The target was a bacterial LysR substrate-binding domain-containing protein.

Target sequence: MFGYEIDMLVTPDPLFKKKLLFEPVFDYEQVLVVGKSHKLYGLDFITPFDLSKEILITYPVSIDRLDIFSQFMSPAGIYPKEHKMIENTDIMLQMVESGRGVAALPRWLVEEVSERFQVAPVALGAKRVQKQIYLGIRDNEAEIDYIRAFLHLAREKNNSLSTN

Starting minibinder: SSKGRKFFKILLSTIEDLAEILEKRGKPKDKKFIKVLKKAIKAIKKFLKNGQFPDLDKIKKEFKKDVGNEEYTQLAIAILKAMISLIAGQ

Predicted complex (target, then binder):
């Protein structure tokens, strides 16, 4: 059954976690999303300077926590020409597709929507902006029945992740 | 195709199943937690269906009104925050 001391942690931030008992779940990458007519289309990667004259579109979250700012643009001292926050994915991608801006999205989400929009991902730097996502357990939360139930169900479903 | 997409949908399916199991149990002590789970599920499903980004601040504000200091509602908020981070690029 569940014999672990458990802190439940589903997070992109490895510095927040305690010692984890679980392996990484998948590689997570932030990318630039451009329309097929954009000058950056087809490049393997961009530099922060490539964004200085662009309209950058993101979901409405604090820029301090967005990987494209914290891991890519801010360390280079580069800021976009304009930053727009748009709370709807289809509206965001319609703007990108029509050449009215570029977006910052996780690669997995671009793959989810790429059949519906004429857009393409471009890597953020030659090294890429990447991290690993963990499903972690913290020692001091282990005895909550809801945490045990969640972990049991998630592990059952995760085992099916490797089956066809 | 991507492991990220599959993992995200596994998290959603997991909280859906948890809410269903607890609802069938019918215990009054679970009622507030189920309510919080259903709000999170609804917000994530709306995102998947029509692209609407979840408004975490609005949901947290509603949680404070409905459920107070229960440890179990903090779990539901943490799950929703993690799922939002996976879509927002945080």
């Amino acid at each position: 059954m569940f014999g672990y001391e458990i802190d439940m942690l589903v997070t992109p931030d490895p510095l927040f976690k305690k010692k984890l008992l679980f392996e990484p779940v998948f590689d997570y990458e932030q990318v630039l999303v451009v329309g097929k007519s954009h000058k950056l289309y087809g490049l393997d990667f961009i530099t922060p300077f490539d964004l200085s004259k662009e309209i950058l579109i993101t979901y409405p979250v604090s820029i301090d926590r967005l990987d494209i700012f914290s891991q890519f643009m801010s360390p280079a001292g580069i800021y976009p020409k304009e930053h727009k926050m748009i709370e709807n994915t289809d509206i965001m991608l319609q703007m990108v597709e029509s050449g009215r801006g570029v977006a910052a999205l996780p690669r997995w989400l671009v793959e989810e929507v790429s059949e519906r929009f004429q857009v393409a991902p471009v890597a953020l730097g030659a090294k890429r902006v990447q991290k690993q996502i963990y499903l972690g357990i913290r020692d001091n939360e282990a005895e909550i029945d809801y945490i045990r139930a969640f972990l049991h169900l998630a592990r059952e479903k995760n085992n099916s992740l490797s089956t066809n | 195709s991507s492991k990220g997409r599959k993992f995200f949908k596994i998290l959603l399916s997991t909280i859906e199943d948890l809410a269903e199991i607890l609802e069938k149990r019918g215990k009054p002590k679970d009622k507030k937690f189920i309510k919080v789970l259903k709000k999170a599920i609804k917000a994530i499903k709306k995102f998947l269906k029509n692209g609407q980004f979840p408004d975490l601040d609005k949901i947290k504000k509603e949680f404070k009104k409905d459920v107070g200091n229960e440890e179990y509602t903090q779990l539901a908020i943490a799950i929703l925050k993690a799922m939002i981070s996976l879509i927002a690029g945080q």

All structures and binding effects described here were computed, and would need experiments to confirm them.

The first variant changed binder Phe53 to Ala and Lys81 to Glu. Predicted affinity fell sharply against the starting design, which remained the incumbent. From its loop, Phe53 had rested against target Tyr59, Pro60, Val61 and Glu87. Alanine kept the backbone hydrogen bond to Glu87 but otherwise reached only Tyr59. Position 81, in helix 4, had no steady target contact either way, so the missing ring was the likelier cause.

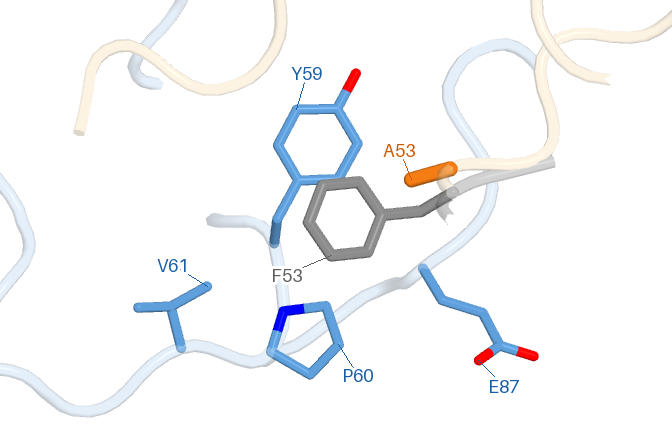
Binder Phe53 to Ala, with the old side chain in gray, the new in orange, and target Tyr59, Pro60, Val61 and Glu87 in blue. These views use one predicted model apiece and draw its polar contacts as dashes; the text goes by what most predictions agree on, which may be fewer bonds.

Replacements Phe47 to Gln and Asn50 to His, in binder helix 2, brought a large predicted loss. Phe47 had lain against target Tyr59 and Leu109, whereas glutamine only grazed Tyr59 and Thr89. His50 lacked the backbone hydrogen bond that Asn50 had made to target Asn88. A polar amide probably covered this hydrophobic patch poorly, though either replacement could have been responsible.

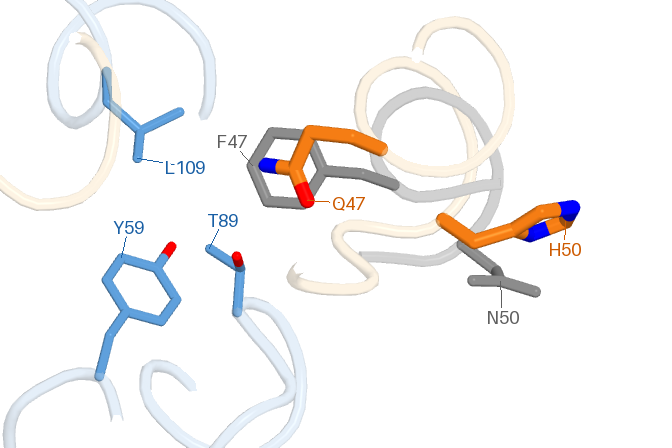
Binder Phe47 to Gln and Asn50 to His, with target Tyr59, Thr89 and Leu109.

With Leu86 to Asn and Ala88 to Gln in binder helix 4, predicted binding was reduced. Asn86 still reached target Trp108 and Ile133 but lost leucine's packing and backbone hydrogen bond with target Tyr28. Gln88 kept alanine's contact with target Val61 and added Tyr59. Taking two amides out of water to lie against largely nonpolar residues may have cost more than it returned.

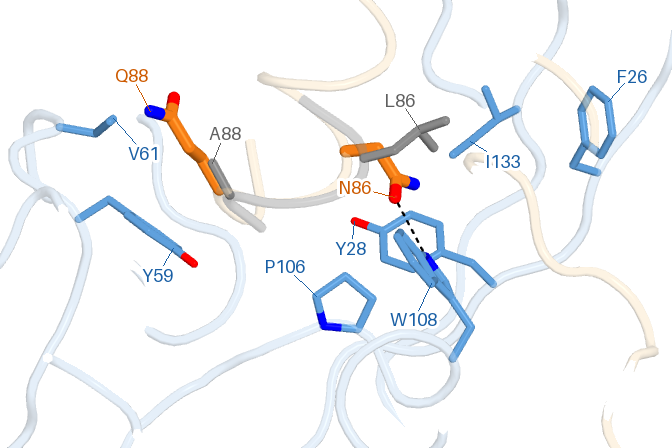
Binder Leu86 to Asn and Ala88 to Gln, among target Tyr28, Tyr59, Val61, Trp108 and Ile133.

The next variant combined binder Leu22 to Ile, Ser85 to Thr and Gly89 to Tyr, and was predicted to impair binding severely. Ile22 lost touch with target Tyr146, and Thr85 traded a backbone hydrogen bond to target Tyr28 for contact with Ile133. In the terminal loop, Gly89 had bonded through its backbone to target Tyr28 and Asp67; tyrosine instead met Val61 and Arg65, and the binder shifted. Glycine may have allowed a close approach that a bulky residue could not.

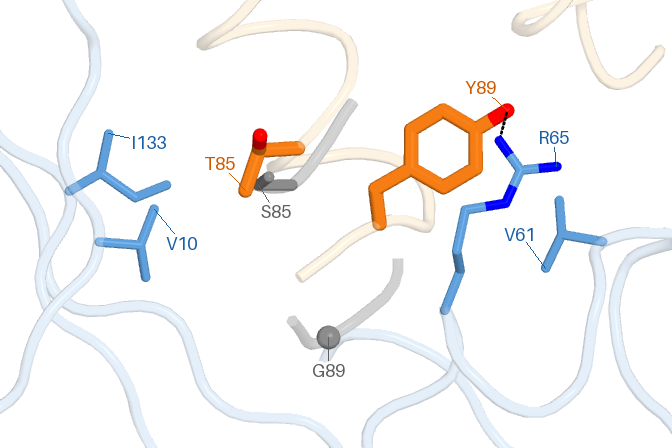
Binder Gly89 to Tyr and Ser85 to Thr near target Val61, Arg65 and Ile133, with the old binder superimposed on the new pose.

Binder Ile10 to Thr, Phe33 to Met and Glu71 to Lys left predicted binding essentially unchanged. In helix 1, Ile10 had touched target Lys157, Asn158 and Leu161, while the smaller threonine kept only Lys157. Met33 preserved the packing against target Tyr146, and position 71 gave up only a faint contact with target Ile144. These sites seemed tolerant, but the incumbent was retained.

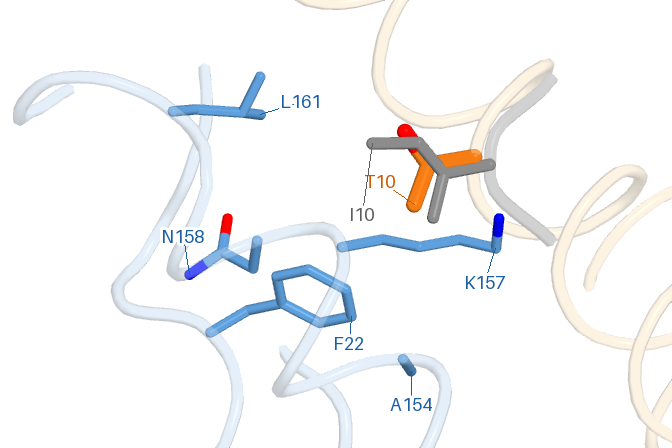
Binder Ile10 to Thr beside target Lys157, Asn158 and Leu161.

Changing binder Ile15 to Ser and Val36 to Leu was expected to reduce affinity. Ile15, in helix 1, had leaned on target Phe150, which the short, polar serine hardly reached. Neither residue at position 36 held a target contact. Poorer coverage of the aromatic ring was a plausible explanation, although an effect within the binder's own fold remained possible.

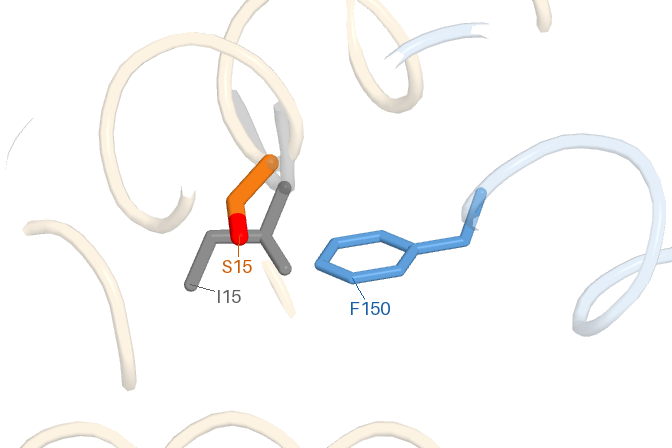
Binder Ile15 to Ser next to target Phe150.

Binder Ala76 to Pro, Ala82 to Leu and Gln90 to Ser came next, and predicted affinity rose. In helix 4, Leu82 reached target Leu135 where alanine had made no lasting contact, while Pro76 only brushed target Glu143. Ser90 lost glutamine's contact with target Val61 but kept Arg65 and the backbone hydrogen bond to Lys131. Binder Ser2 also gained hydrogen bonding to target Glu112. The new leucine pairing plausibly buried more hydrophobic surface, but its contribution was not isolated. All three replacements entered the new incumbent.

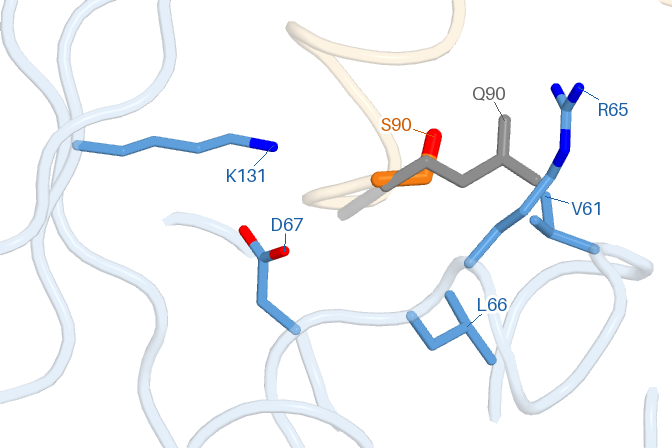
Binder Gln90 to Ser, with target Val61, Arg65, Asp67 and Lys131.

On that background, binder Leu11 to Gln, Leu18 to Arg and Asp30 to Ile greatly reduced predicted binding. Both helix 1 leucines had contacted target Phe150, and Leu18 also Leu153. Gln11 met target Glu23 instead, Arg18 kept only Phe150, and Ile30 could not reproduce aspartate's hydrogen bond to target Tyr146. The binder moved on the target, consistent with polar and charged groups disrupting a hydrophobic face.

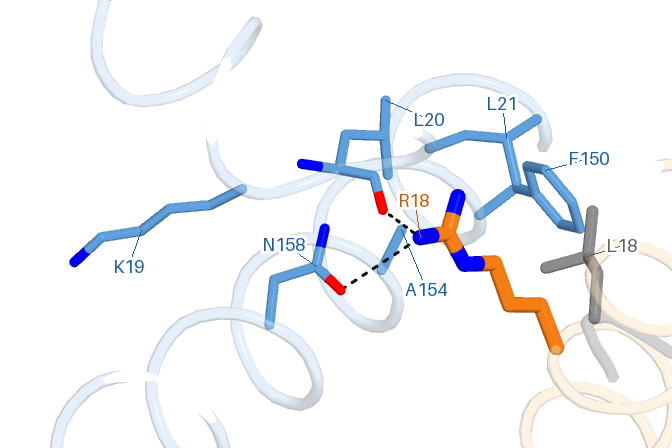
Binder Leu18 to Arg near target Phe150, Ala154 and Asn158, with the old binder overlaid on the new pose.

For binder Lys3 to Arg with Ser85 to Pro, the predicted loss was large. Arg3 kept the contact with target Phe26 and added a hydrogen bond to the Val25 backbone, while position 85 touched the target only lightly before and after. These local contacts did not explain the result. Proline, lacking a backbone amide hydrogen, may have distorted helix 4; elsewhere, binder Ser2 lost its bonding to target Glu112.

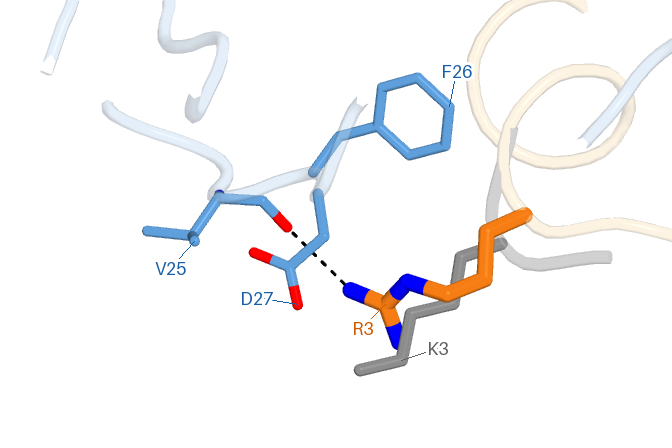
Binder Lys3 to Arg alongside target Val25, Phe26 and Asp27.

After the binder replacements Gly4 to Leu, Thr14 to Tyr and Gln74 to Asn, predicted affinity fell steeply. Leu4 made fuller contact with target Phe26 and Trp108, but Tyr14 lost threonine's contact with target Leu153, and Asn74 lost a backbone hydrogen bond to target Glu143. Binder Ile10 and Ser13 also parted from target Lys157, suggesting that tyrosine was too large for this closely fitted stretch of helix 1.

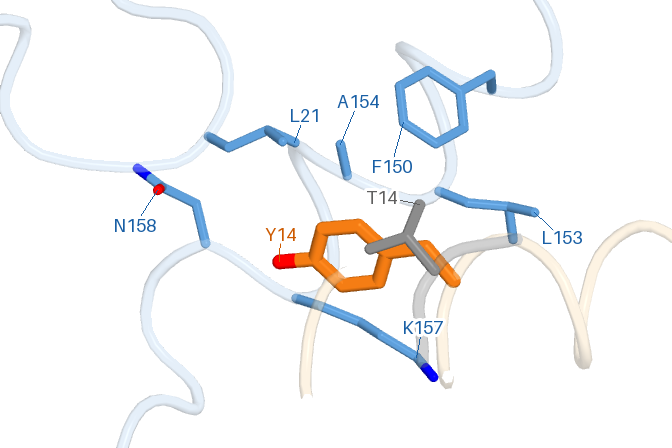
Binder Thr14 to Tyr against target Phe150, Leu153, Ala154 and Lys157.

A variant carrying binder Ile10 to Met, Glu70 to Tyr and Ser90 to Ala made no appreciable difference to predicted affinity. Met10 added target Ala154 and Leu161 to its Lys157 contact, and loop position 70 stayed marginal. Ala90 remained against target Arg65 but lost the backbone hydrogen bond to Lys131. These changes may have cancelled or simply mattered little, and none was carried forward.

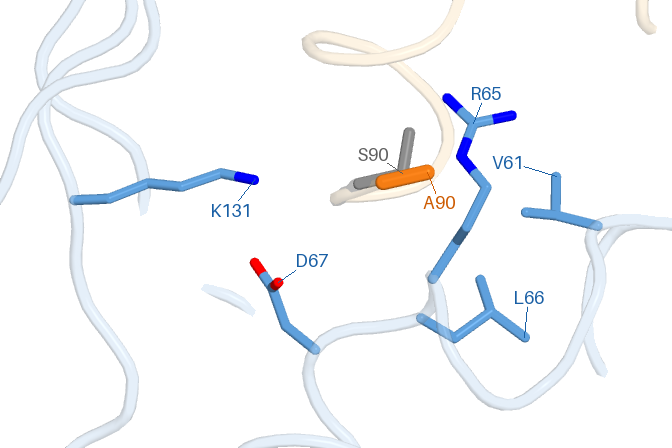
Binder Ser90 to Ala, with target Arg65, Asp67 and Lys131.

Pairing binder Phe33 to Met with Leu86 to Ala improved predicted binding. The flexible Met33 kept target Tyr146 and added Glu143. Ala86 gave up packing against target Phe26 and Trp108 but retained its backbone hydrogen bond to Trp108. Elsewhere, binder Tyr72 and Ala78 gained contacts with target Tyr146 and Ile137, respectively. The smaller residue may have let helix 4 settle more favorably. Met33 had earlier appeared in a neutral variant, but with different partners, so the credit could not be divided. This variant became the incumbent.

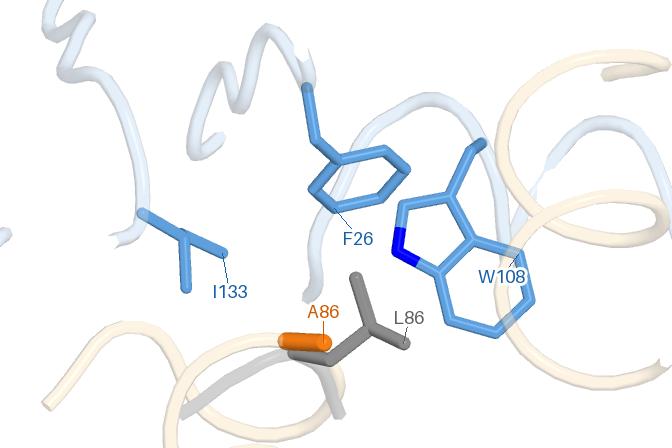
Binder Leu86 to Ala among target Phe26, Trp108 and Ile133.

Binder Gly51 to Thr, Ile87 to Phe and Ala88 to Phe were together expected to reduce affinity greatly. Gly51 had hydrogen-bonded through its backbone to target Thr89; in a shifted pose, threonine's backbone bonded to target Arg116 instead. Phe87 left target Tyr59 for Trp108, while Phe88 stayed on Tyr59. Binder Asn50 and Gln52 lost their hydrogen bonds too. Added bulk in the loop, in helix 4 or in both probably displaced the binder.

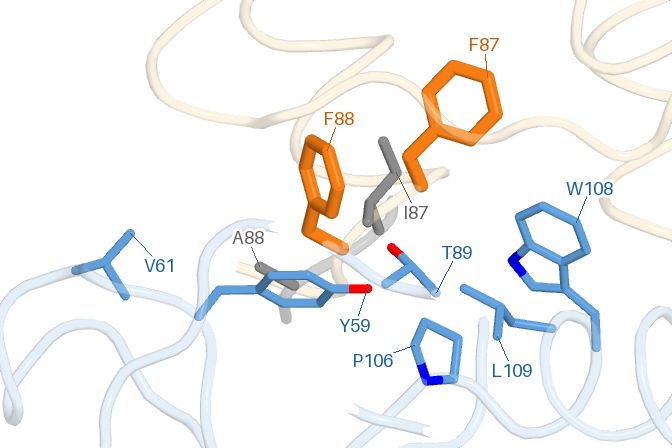
Binder Ala88 to Phe and Ile87 to Phe near target Tyr59, Val61 and Trp108, with the old binder aligned to the new pose.

Binder Phe7 to Tyr with Gly51 to Gln was predicted to impair binding strongly. Tyr7, in helix 1, kept target Phe26 but exchanged Phe22 for Val25. Gln51 bonded through its backbone to target Asn88 rather than Thr89, and binder Leu22 and Asp30 let go of target Tyr146. Both variants replacing Gly51 thus lost the Thr89 pairing, which suggested a need for glycine, although neither changed it alone.

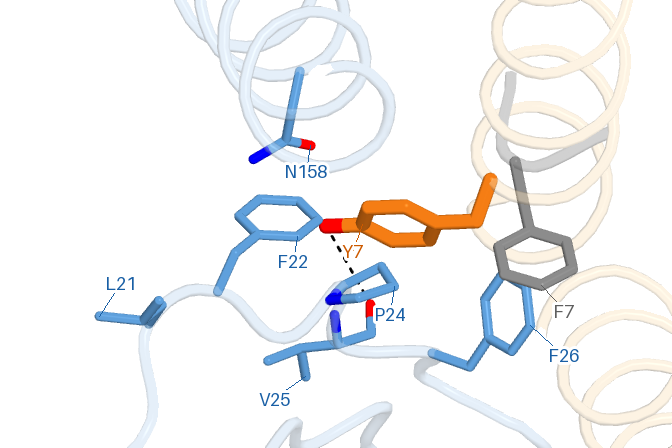
Binder Phe7 to Tyr beside target Phe22, Val25 and Phe26.

With Gln74 to Gly and Lys81 to Glu in binder helix 4, predicted affinity fell. Gln74 had packed against target Glu143 and bonded to it through the backbone, whereas glycine merely skimmed target Ile6 and Met8. Position 81, previously free of the target, formed a salt bridge with its Arg65. That apparently did not offset the losses, which included binder Asp30's hold on target Tyr146. Glycine may also have loosened the helix.

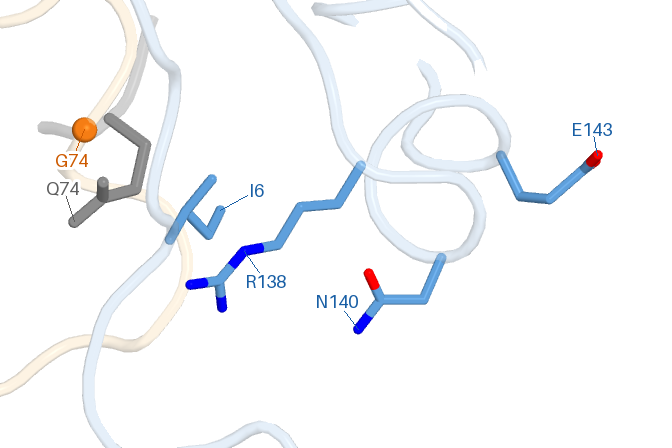
Binder Gln74 to Gly, with target Ile6, Arg138, Asn140 and Glu143.

The best design overall carried Phe33 to Met, Ala76 to Pro, Ala82 to Leu, Leu86 to Ala and Gln90 to Ser. It showed a predicted gain over the start, with a confidently modelled interface.

Final sequence: SSKGRKFFKILLSTIEDLAEILEKRGKPKDKKMIKVLKKAIKAIKKFLKNGQFPDLDKIKKEFKKDVGNEEYTQLPIAILKLMISAIAGS

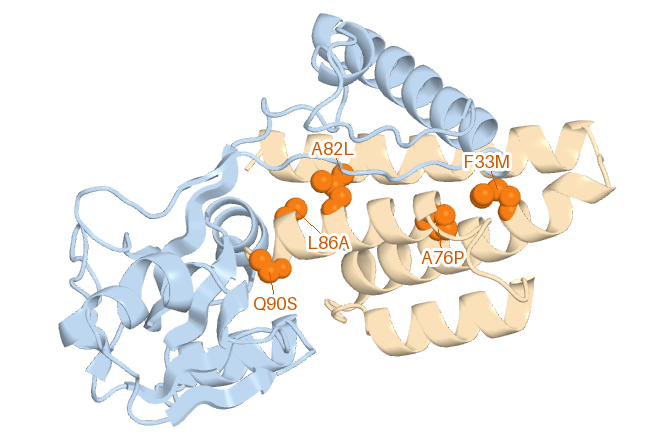
The final complex, with the target pale blue, the binder pale orange and side chains differing from the start as orange spheres.

The predictions favored a largely hydrophobic binder face over target Tyr146, Phe150 and Leu153, built from binder Ile15, Leu18, Leu22, Leu75 and Ile79 with a compact Thr14, and edged by the hydrogen bond from Asp30. They also favored aromatic binder residues at 47 and 53, against target Leu109 and the Tyr59 to Val61 loop. Binder Phe7, Leu11 and Leu82 covered target Phe22, with Leu82 also reaching target Ile133 and Leu135. Small residues appeared best where the binder's backbone did the bonding: Gly51 to target Thr89, Ala86 to target Trp108, and Gly89 to target Tyr28 and Asp67. Binder positions 10, 33 and 90 tolerated some variety.

Because replacements always came in groups, these preferences remained inferences. The predictions argued against polar residues on the hydrophobic face, bulk at binder positions 14, 51 and 87 to 89, proline at 85 and glycine at 74. They favored keeping the close backbone fit and adding nonpolar contact only where there was room for it.